Mutating a minibinder against a Sphingobacteriaceae glycosyltransferase

The target is a Sphingobacteriaceae glycosyltransferase involved in cell wall biosynthesis.

Target sequence: MKRYILSIITVNLNNREGLERTIASVVSQNTNVDYEYIVIDGQSDDGSLAVIKKYSDRLTYWVSESDEGVYDAMNKGIRAASGDYLLFLNSGDILTDTTVLGDVFKKLDGTDVVYGDIYFNYGTYQERYYYPRELSFQFFCEKSLGHPATFIRRELFFKYGLYDLSYPIAADWVFFSRVICKYNVTTKHVPVAISIFDMKGMSNDPSNKQRIADERNRFLSAEFSVFMVDYRAYKRIQDELSRIKSSKAYRWLRTLGVKKFKD

Starting binder sequence: MSRRSRSRRRLAFLRRKIVALRNQLAYLKEDGEGSESDIRPLERQIEYLERVLDEGPDMSEEDADIIDKHMDFENGYYPFRSRRY

Predicted structure:
Amino acid sequence: MKRYILSIITVNLNNREGLERTIASVVSQNTNVDYEYIVIDGQSDDGSLAVIKKYSDRLTYWVSESDEGVYDAMNKGIRAASGDYLLFLNSGDILTDTTVLGDVFKKLDGTDVVYGDIYFNYGTYQERYYYPRELSFQFFCEKSLGHPATFIRRELFFKYGLYDLSYPIAADWVFFSRVICKYNVTTKHVPVAISIFDMKGMSNDPSNKQRIADERNRFLSAEFSVFMVDYRAYKRIQDELSRIKSSKAYRWLRTLGVKKFKD
Amino acid sequence: MSRRSRSRRRLAFLRRKIVALRNQLAYLKEDGEGSESDIRPLERQIEYLERVLDEGPDMSEEDADIIDKHMDFENGYYPFRSRRY
């Protein structure tokens, strides 16, 4: 049975145009990288199946069937995958250029989580987000890794569990926070922009923000409650310092060049 | 949230972000580890944000939406794109 270094997993539900862009970006890679490409469709009814069939000779595996959410579809992909590393590139996201997989392939060296940078595409404006070289618990309290820019050793899902469906929005953040902060798996940043994330289709709906916050707080309370004591103390001190630095007295001292307050 | 309050938050965010990005740009250029492919996107990013800041409250609805999404990301509402959201 053929063994792959990398499996790319695309999940899709009723995003025909996004799916085609995603598949085109993967199949257009000009590289000798030997990778598996898996497409998991949630029984779409918008013509997505026609796109999948059009590219079927370029896919290693695909299925179209109902699912219980985006992370259920991703878990189906994990169970079907045979690569040493997994990359999730969902419909609407694309690889940065035709050579990016070749550029990163050498960096897939047994490190548990290999993460690069991501482009956020806002339409007329595109931003490269530079992830830090070192990750911390504070980082995960405030942010997350770019899921479509993160190569995950497949074994981690079988050692520490698949995506947790009780977190329908934040399961990827839950997974990363758990394996990195609790189980201390190895991590490595690569200074390469891996993928372009489509921000134009994102909603500014306040109810989505609250749902994300509720899931993150539920997880942190359940699994990191003792660490949250120290994190909250840190944030209180940081906020007080920020208030001091924004005061008229402090800014006046900086204006006069008093060295003690210049940092 | 009122229109004036949102506008003030956008402008404050723009000022902070531009400073942070200029500091990162200076680091990449001075340290010599930044390639042209690392530096050019950052320069374009700064140029865009400076133009929007200069327009201030008169920024287009498209630009305002972009800035709002930036603010959401930086405030920990990182972009999860669920297929169903």
């Amino acid at each position: 049975m053929k063994r792959y270094i990398l499996s790319i997993i695309t999940v899709n539900l009723n995003n025909r145009e996004g799916l085609e862009r995603t598949i085109a970006s993967v199949v257009s890679q000009n590289t000798n990288v030997d990778y598996e490409y898996i497409v998991i469709d949630g029984q779409s009814d918008d013509g997505s199946l026609a796109v999948i069939k059009k590219y079927s000779d370029r896919l290693t595996y695909w299925v179209s069937e109902s699912d219980e959410g985006v992370y259920d579809a991703m878990n189906k992909g994990i169970r079907a995958a045979s690569g040493d590393y997994l990359l999730f590139l969902n419909s609407g996201d694309i690889l940065t250029d035709t050579t990016v997989l070749g550029d990163v392939f050498k960096k897939l060296d047994g490190t548990d989580v290999v993460y690069g940078d991501i482009y956020f595409n806002y339409g007329t404006y595109q931003e490269r987000y530079y992830y830090p070289r070192e990750l911390s618990f504070q980082f995960f309290c405030e942010k997350s890794l770019g899921h479509p820019a993160t190569f995950i050793r497949r074994e981690l899902f079988f050692k520490y569990g698949l995506y947790d469906l009780s977190y329908p929005i934040a399961a990827d953040w839950v997974f990363f926070s758990r394996v990195i902060c609790k189980y201390n798996v190895t991590t490595k940043h690569v200074p390469v922009a891996i993928s372009i994330f489509d921000m134009k289709g994102m909603s500014n709906d306040p109810s989505n923000k609250q749902r994300i916050a509720d899931e993150r707080n539920r997880f942190l309370s359940a699994e990191f409650s003792v660490f949250m004591v120290d994190y909250r103390a840190y944030k209180r001190i940081q906020d007080e310092l920020s208030r001091i630095k924004s005061s008229k007295a402090y800014r006046w001292l900086r204006t006069l060049g008093v060295k003690k307050f210049k940092d | 949230m009122s229109r004036r309050s949102r506008s003030r938050r956008r402008l404050a965010f723009l000022r902070r972000k531009i400073v942070a990005l200029r500091n990162q740009l200076a680091y990449l250029k001075e340290d010599g580890e930044g390639s042209e492919s690392d530096i050019r996107p950052l320069e374009r990013q700064i140029e865009y944000l400076e133009r929007v800041l200069d327009e201030g409250p008169d920024m287009s609805e498209e630009d305002a939406d972009i800035i709002d999404k930036h603010m959401d990301f930086e405030n920990g509402y990182y972009p999860f794109r669920s297929r169903r959201y």

Every structure and every effect on binding described here is a computational prediction, not a measurement.

The first variant is K69E+E74I+R84L. Binder K69 hydrogen bonds to the backbone of target M199 and M202, while E74 and R84 form salt bridges with target K143 and D67. The binder is now predicted to bind less readily, so the start remains the working design. No reliable pose emerges, though removing two charges and reversing another plausibly costs polar contacts.

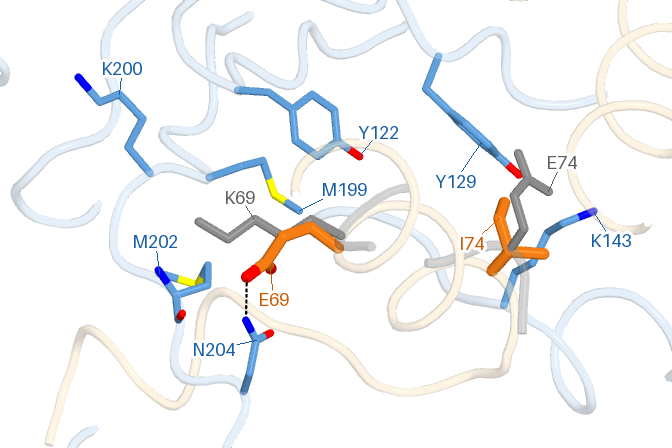
K69E and E74I with target Y122, K143, M199 and M202, showing old side chains in gray, new ones in orange and target residues in blue. Each close-up shows one of several predicted models, with close polar atoms joined by dashes; only those that persist from model to model count as bonds in the text.

F80Y adds a hydroxyl to a binder loop residue that rests against target I169. Predicted affinity holds steady, and the mutation is not kept. The tyrosine retains that contact and also reaches target I212, suggesting that either ring fits.

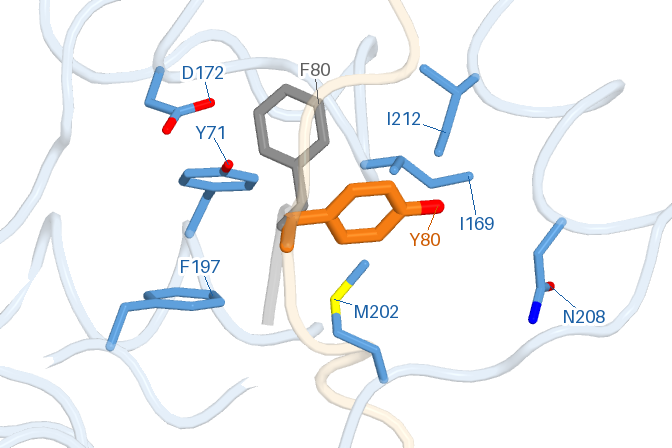
F80Y with target I169 and I212.

D38E+E74D lengthens one acid and shortens another. In binder helix 2, D38 pairs with target R128 and makes a backbone hydrogen bond with target Y130; in helix 3, E74 pairs with target K143. The change greatly boosts modelled binding, and this variant becomes the working design.

E38 trades its salt bridge for packing against target P191, while D74 keeps its partner. Binder K17 loses a salt bridge to target E127, but S37 and L42 gain backbone hydrogen bonds with target R128 and Y130, and P41 settles against that arginine. Helix 2 probably sits better along this target strand, although neither mutation can take sole credit.

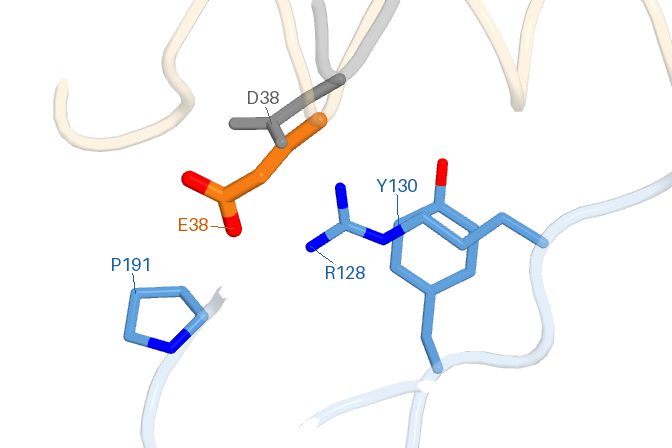
D38E with target R128, Y130 and P191.

P41A+D63E+D74E alters the proline lying against target R128, a helix 3 residue with no lasting contact, and the partner of target K143. The prediction is reduced binding, and the variant is dropped. E74 still forms the salt bridge, but A41 loses touch with the target, and the backbone hydrogen bonds of binder S37, E38 and L42 disappear. A loosened helix 2 is the likely cause.

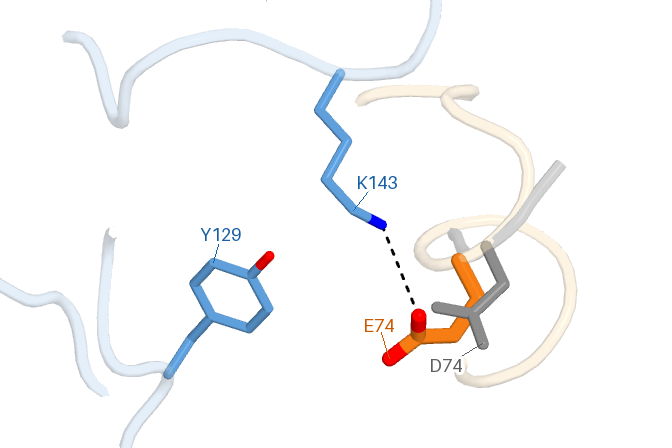
D74E with target Y129 and K143.

In L42V+G76H, the original leucine packs against target Y130, and the loop glycine grazes target E142 and R216. This binder is expected to bind far less readily and is set aside. It cannot be placed with confidence, so contacts do not reveal whether the shorter valine or the bulkier histidine is responsible.

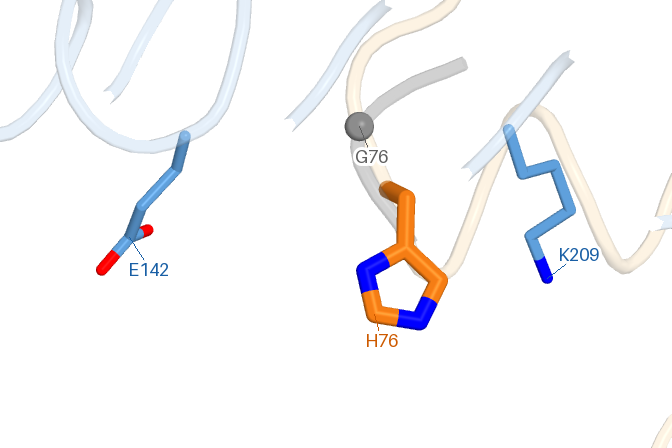
G76H with target E142 and K209.

Q45I+D74Q+R83M replaces a hydrogen bond partner of target E127 and the salt bridge partners of target K143 and D67. Computed affinity declines, and the working design stands. In a shifted pose, I45 meets target Y125, Q74 only brushes target K143, and M83 moves toward target I169, M202 and I212. The new nonpolar packing apparently fails to repay the lost polar contacts.

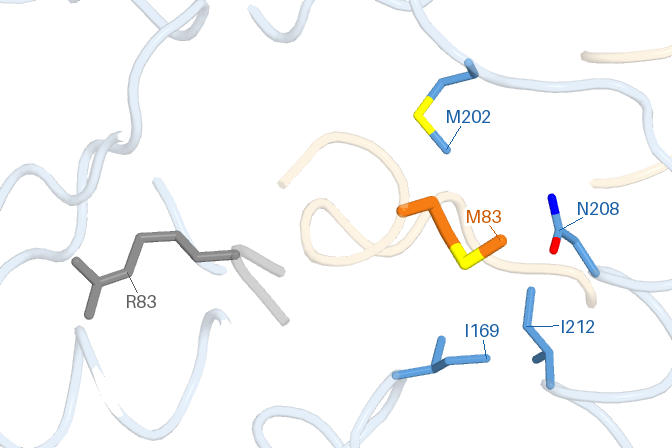
R83M with target I169, M202, N208 and I212, the old binder overlaid on the new pose.

G76R+Y77Q+R81Y changes the binder loop, where G76 makes little contact, Y77 leans on target K209 and R81 pairs with target D93. The combination impairs predicted binding and is not adopted. The pose moves, and Y81 packs among target Y71, M74 and H147, hydrogen bonding to target N90 and H147. However, Q77 leaves target K209 and binder L42 loses its backbone bond, so a well-nestled new residue may be outweighed by losses elsewhere.

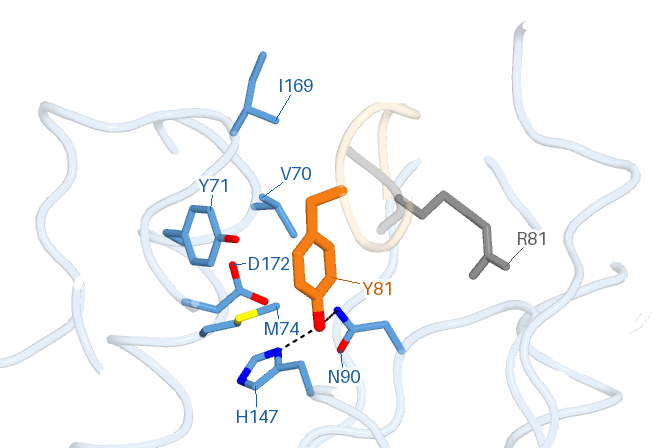
R81Y with target Y71, M74, N90, H147 and D172.

Next comes E38D+H70F+Y77N. Binder E38 touches target Y130 and P191, H70 in helix 3 touches target Y122 and hydrogen bonds to target E127, and Y77 rests on target K209. The calculation points to weaker binding, leaving the working design unchanged. D38 regains its salt bridge, but F70 packs without a hydrogen bond and N77 hardly reaches the target. Any of the three could contribute.

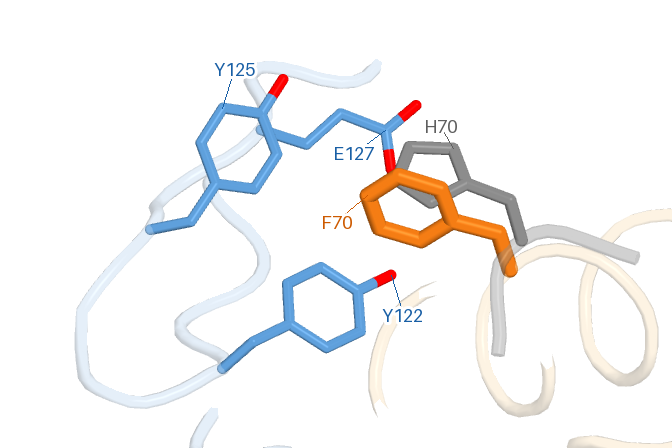
H70F with target Y122, Y125 and E127.

D31W+L42V changes a helix 1 residue with no stable contact and the leucine on target Y130. The binder is predicted to engage much less readily, and the variant is discarded. W31 finds no partner, V42 scarcely reaches the tyrosine, and helix 2 loses its backbone bonds as the pose shifts. Both variants containing L42V suffer large losses, which implicates the shorter, beta-branched valine without isolating it.

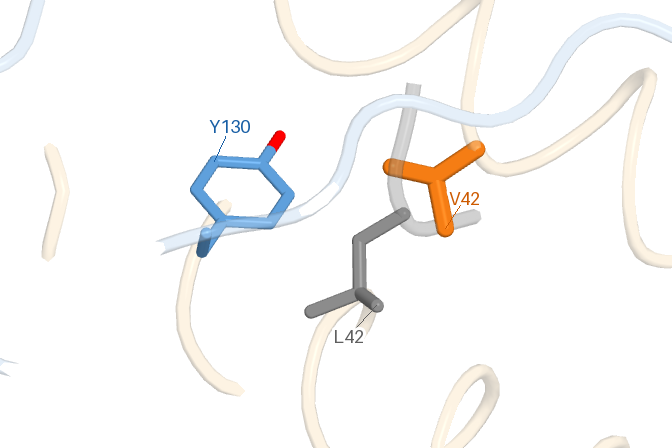
L42V with target Y130.

H70Q alone replaces the histidine that lies against target Y122 and hydrogen bonds to target E127. Modelled affinity improves, and the mutation joins the working design. Q70 preserves the hydrogen bond, and binder K17 recovers its salt bridge to the same glutamate. The flexible amide may make that acid easier to share, though the bridge also appears in poorer variants and is no guarantee of a gain.

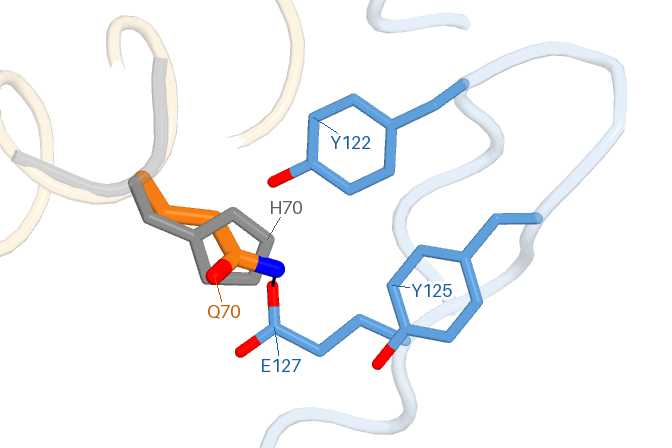
H70Q with target Y122, Y125 and E127.

S82N alters a binder loop serine that has no consistent partner. The change leaves predicted binding about the same and is not carried forward. N82 meets target V70 and binder Y85 meets target A73, but these contacts seem to add little.

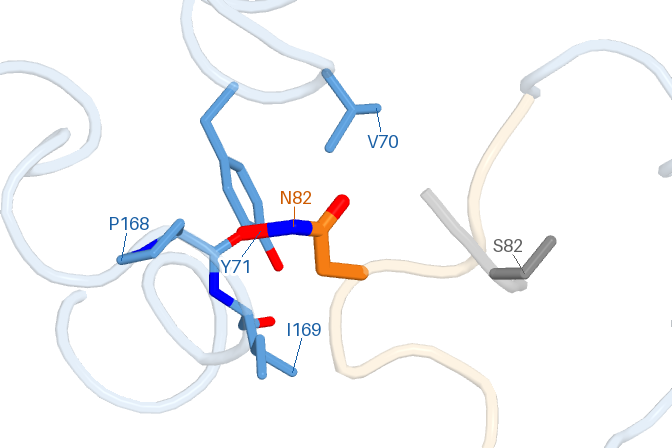
S82N with target V70 and Y71, the old binder overlaid on the new pose.

S7V affects a helix 1 serine away from the interface. It has no clear computed effect on binding and is left out. The valine makes no lasting contact either, which presumably explains the result.

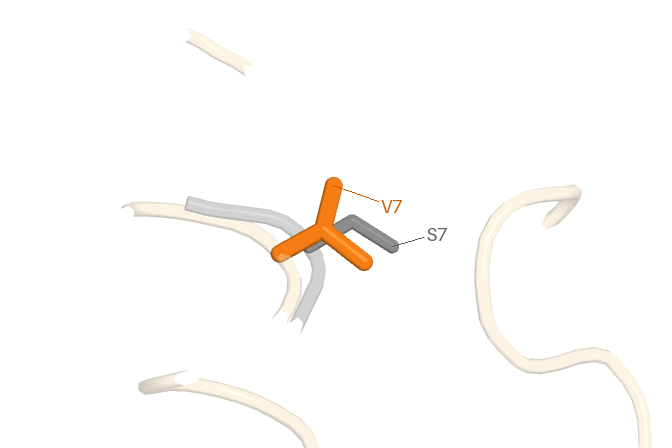
S7V, with no target residue near enough to draw.

In L49N+R81G+S82N, the helix 2 leucine only skims target Y125, and neither loop residue holds a steady contact in the current working design. The binder is expected to bind more readily, and all three mutations are kept. N49 remains peripheral, G81 lightly touches target Y71, P168, I169 and D172, and N82 packs against target M202 and I212. Binder R83 gains a hydrogen bond to the backbone of target S91. Since S82N alone is neutral, glycine may let the loop settle differently, but a role for L49N cannot be excluded.

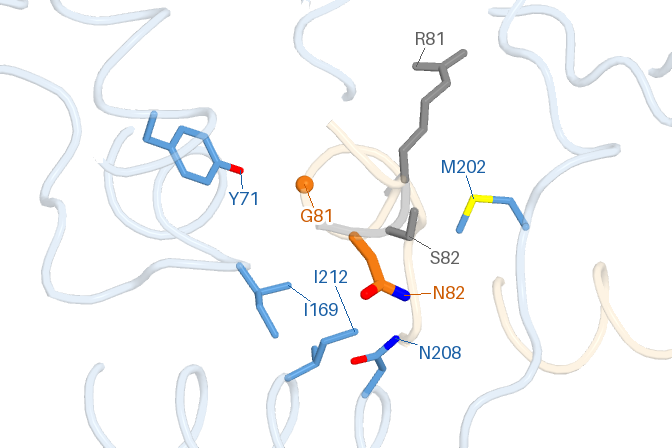
R81G and S82N with target Y71, I169, M202 and I212, the old binder overlaid on the new pose.

Q45E+G81R changes that glycine and a glutamine that packs against target E127 and hydrogen bonds to the backbone of target R128. Predicted affinity falls sharply, and the variant is rejected. The pose shifts, E45 lies beside the negative target E127, R81 makes only glancing contacts, and binder S37 and E38 lose their backbone bonds. Charge repulsion and a bulkier, stiffer loop are both plausible causes.

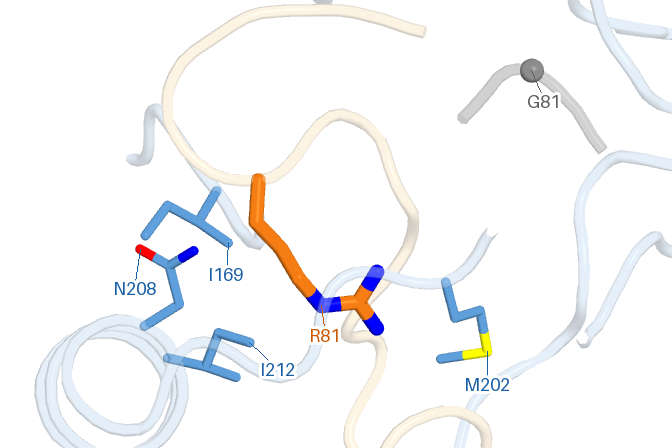
G81R with target I169, M202 and I212, the old binder overlaid on the new pose.

The best design overall carries D38E+L49N+H70Q+E74D+R81G+S82N. Its interface is confidently modelled, and it is predicted to bind far better than the start.

Final binder sequence: MSRRSRSRRRLAFLRRKIVALRNQLAYLKEDGEGSESEIRPLERQIEYNERVLDEGPDMSEEDADIIDKQMDFDNGYYPFGNRRY

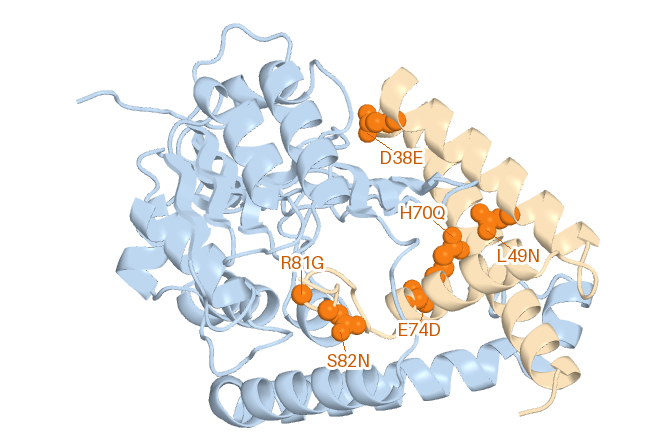
The final complex, with the target in pale blue, the binder in pale orange and side chains that differ from the start as orange spheres.

The predictions favor a binder whose helix 2 lies along target E127 to Y130, held by backbone hydrogen bonds, with glutamate at 38, proline at 41, leucine at 42 and neutral glutamine at 45. In helix 3 they favor lysine at 69, glutamine at 70 to bond with target E127, and an acid at 74, aspartate in the best design, facing target K143. Binder F73, Y77, P79, F80 and Y85 supply ring packing, while the loop appears to suit glycine at 81 and arginine at 83, which ends up paired with target D93.

They disfavor valine at binder position 42, an acid at 45, loss of the charge at 74, smaller polar residues at 77, and new packing that comes at the expense of the helix 2 backbone bonds. Only H70Q shows a gain in isolation, so the other preferences are inferred from combined mutations and modelled contacts.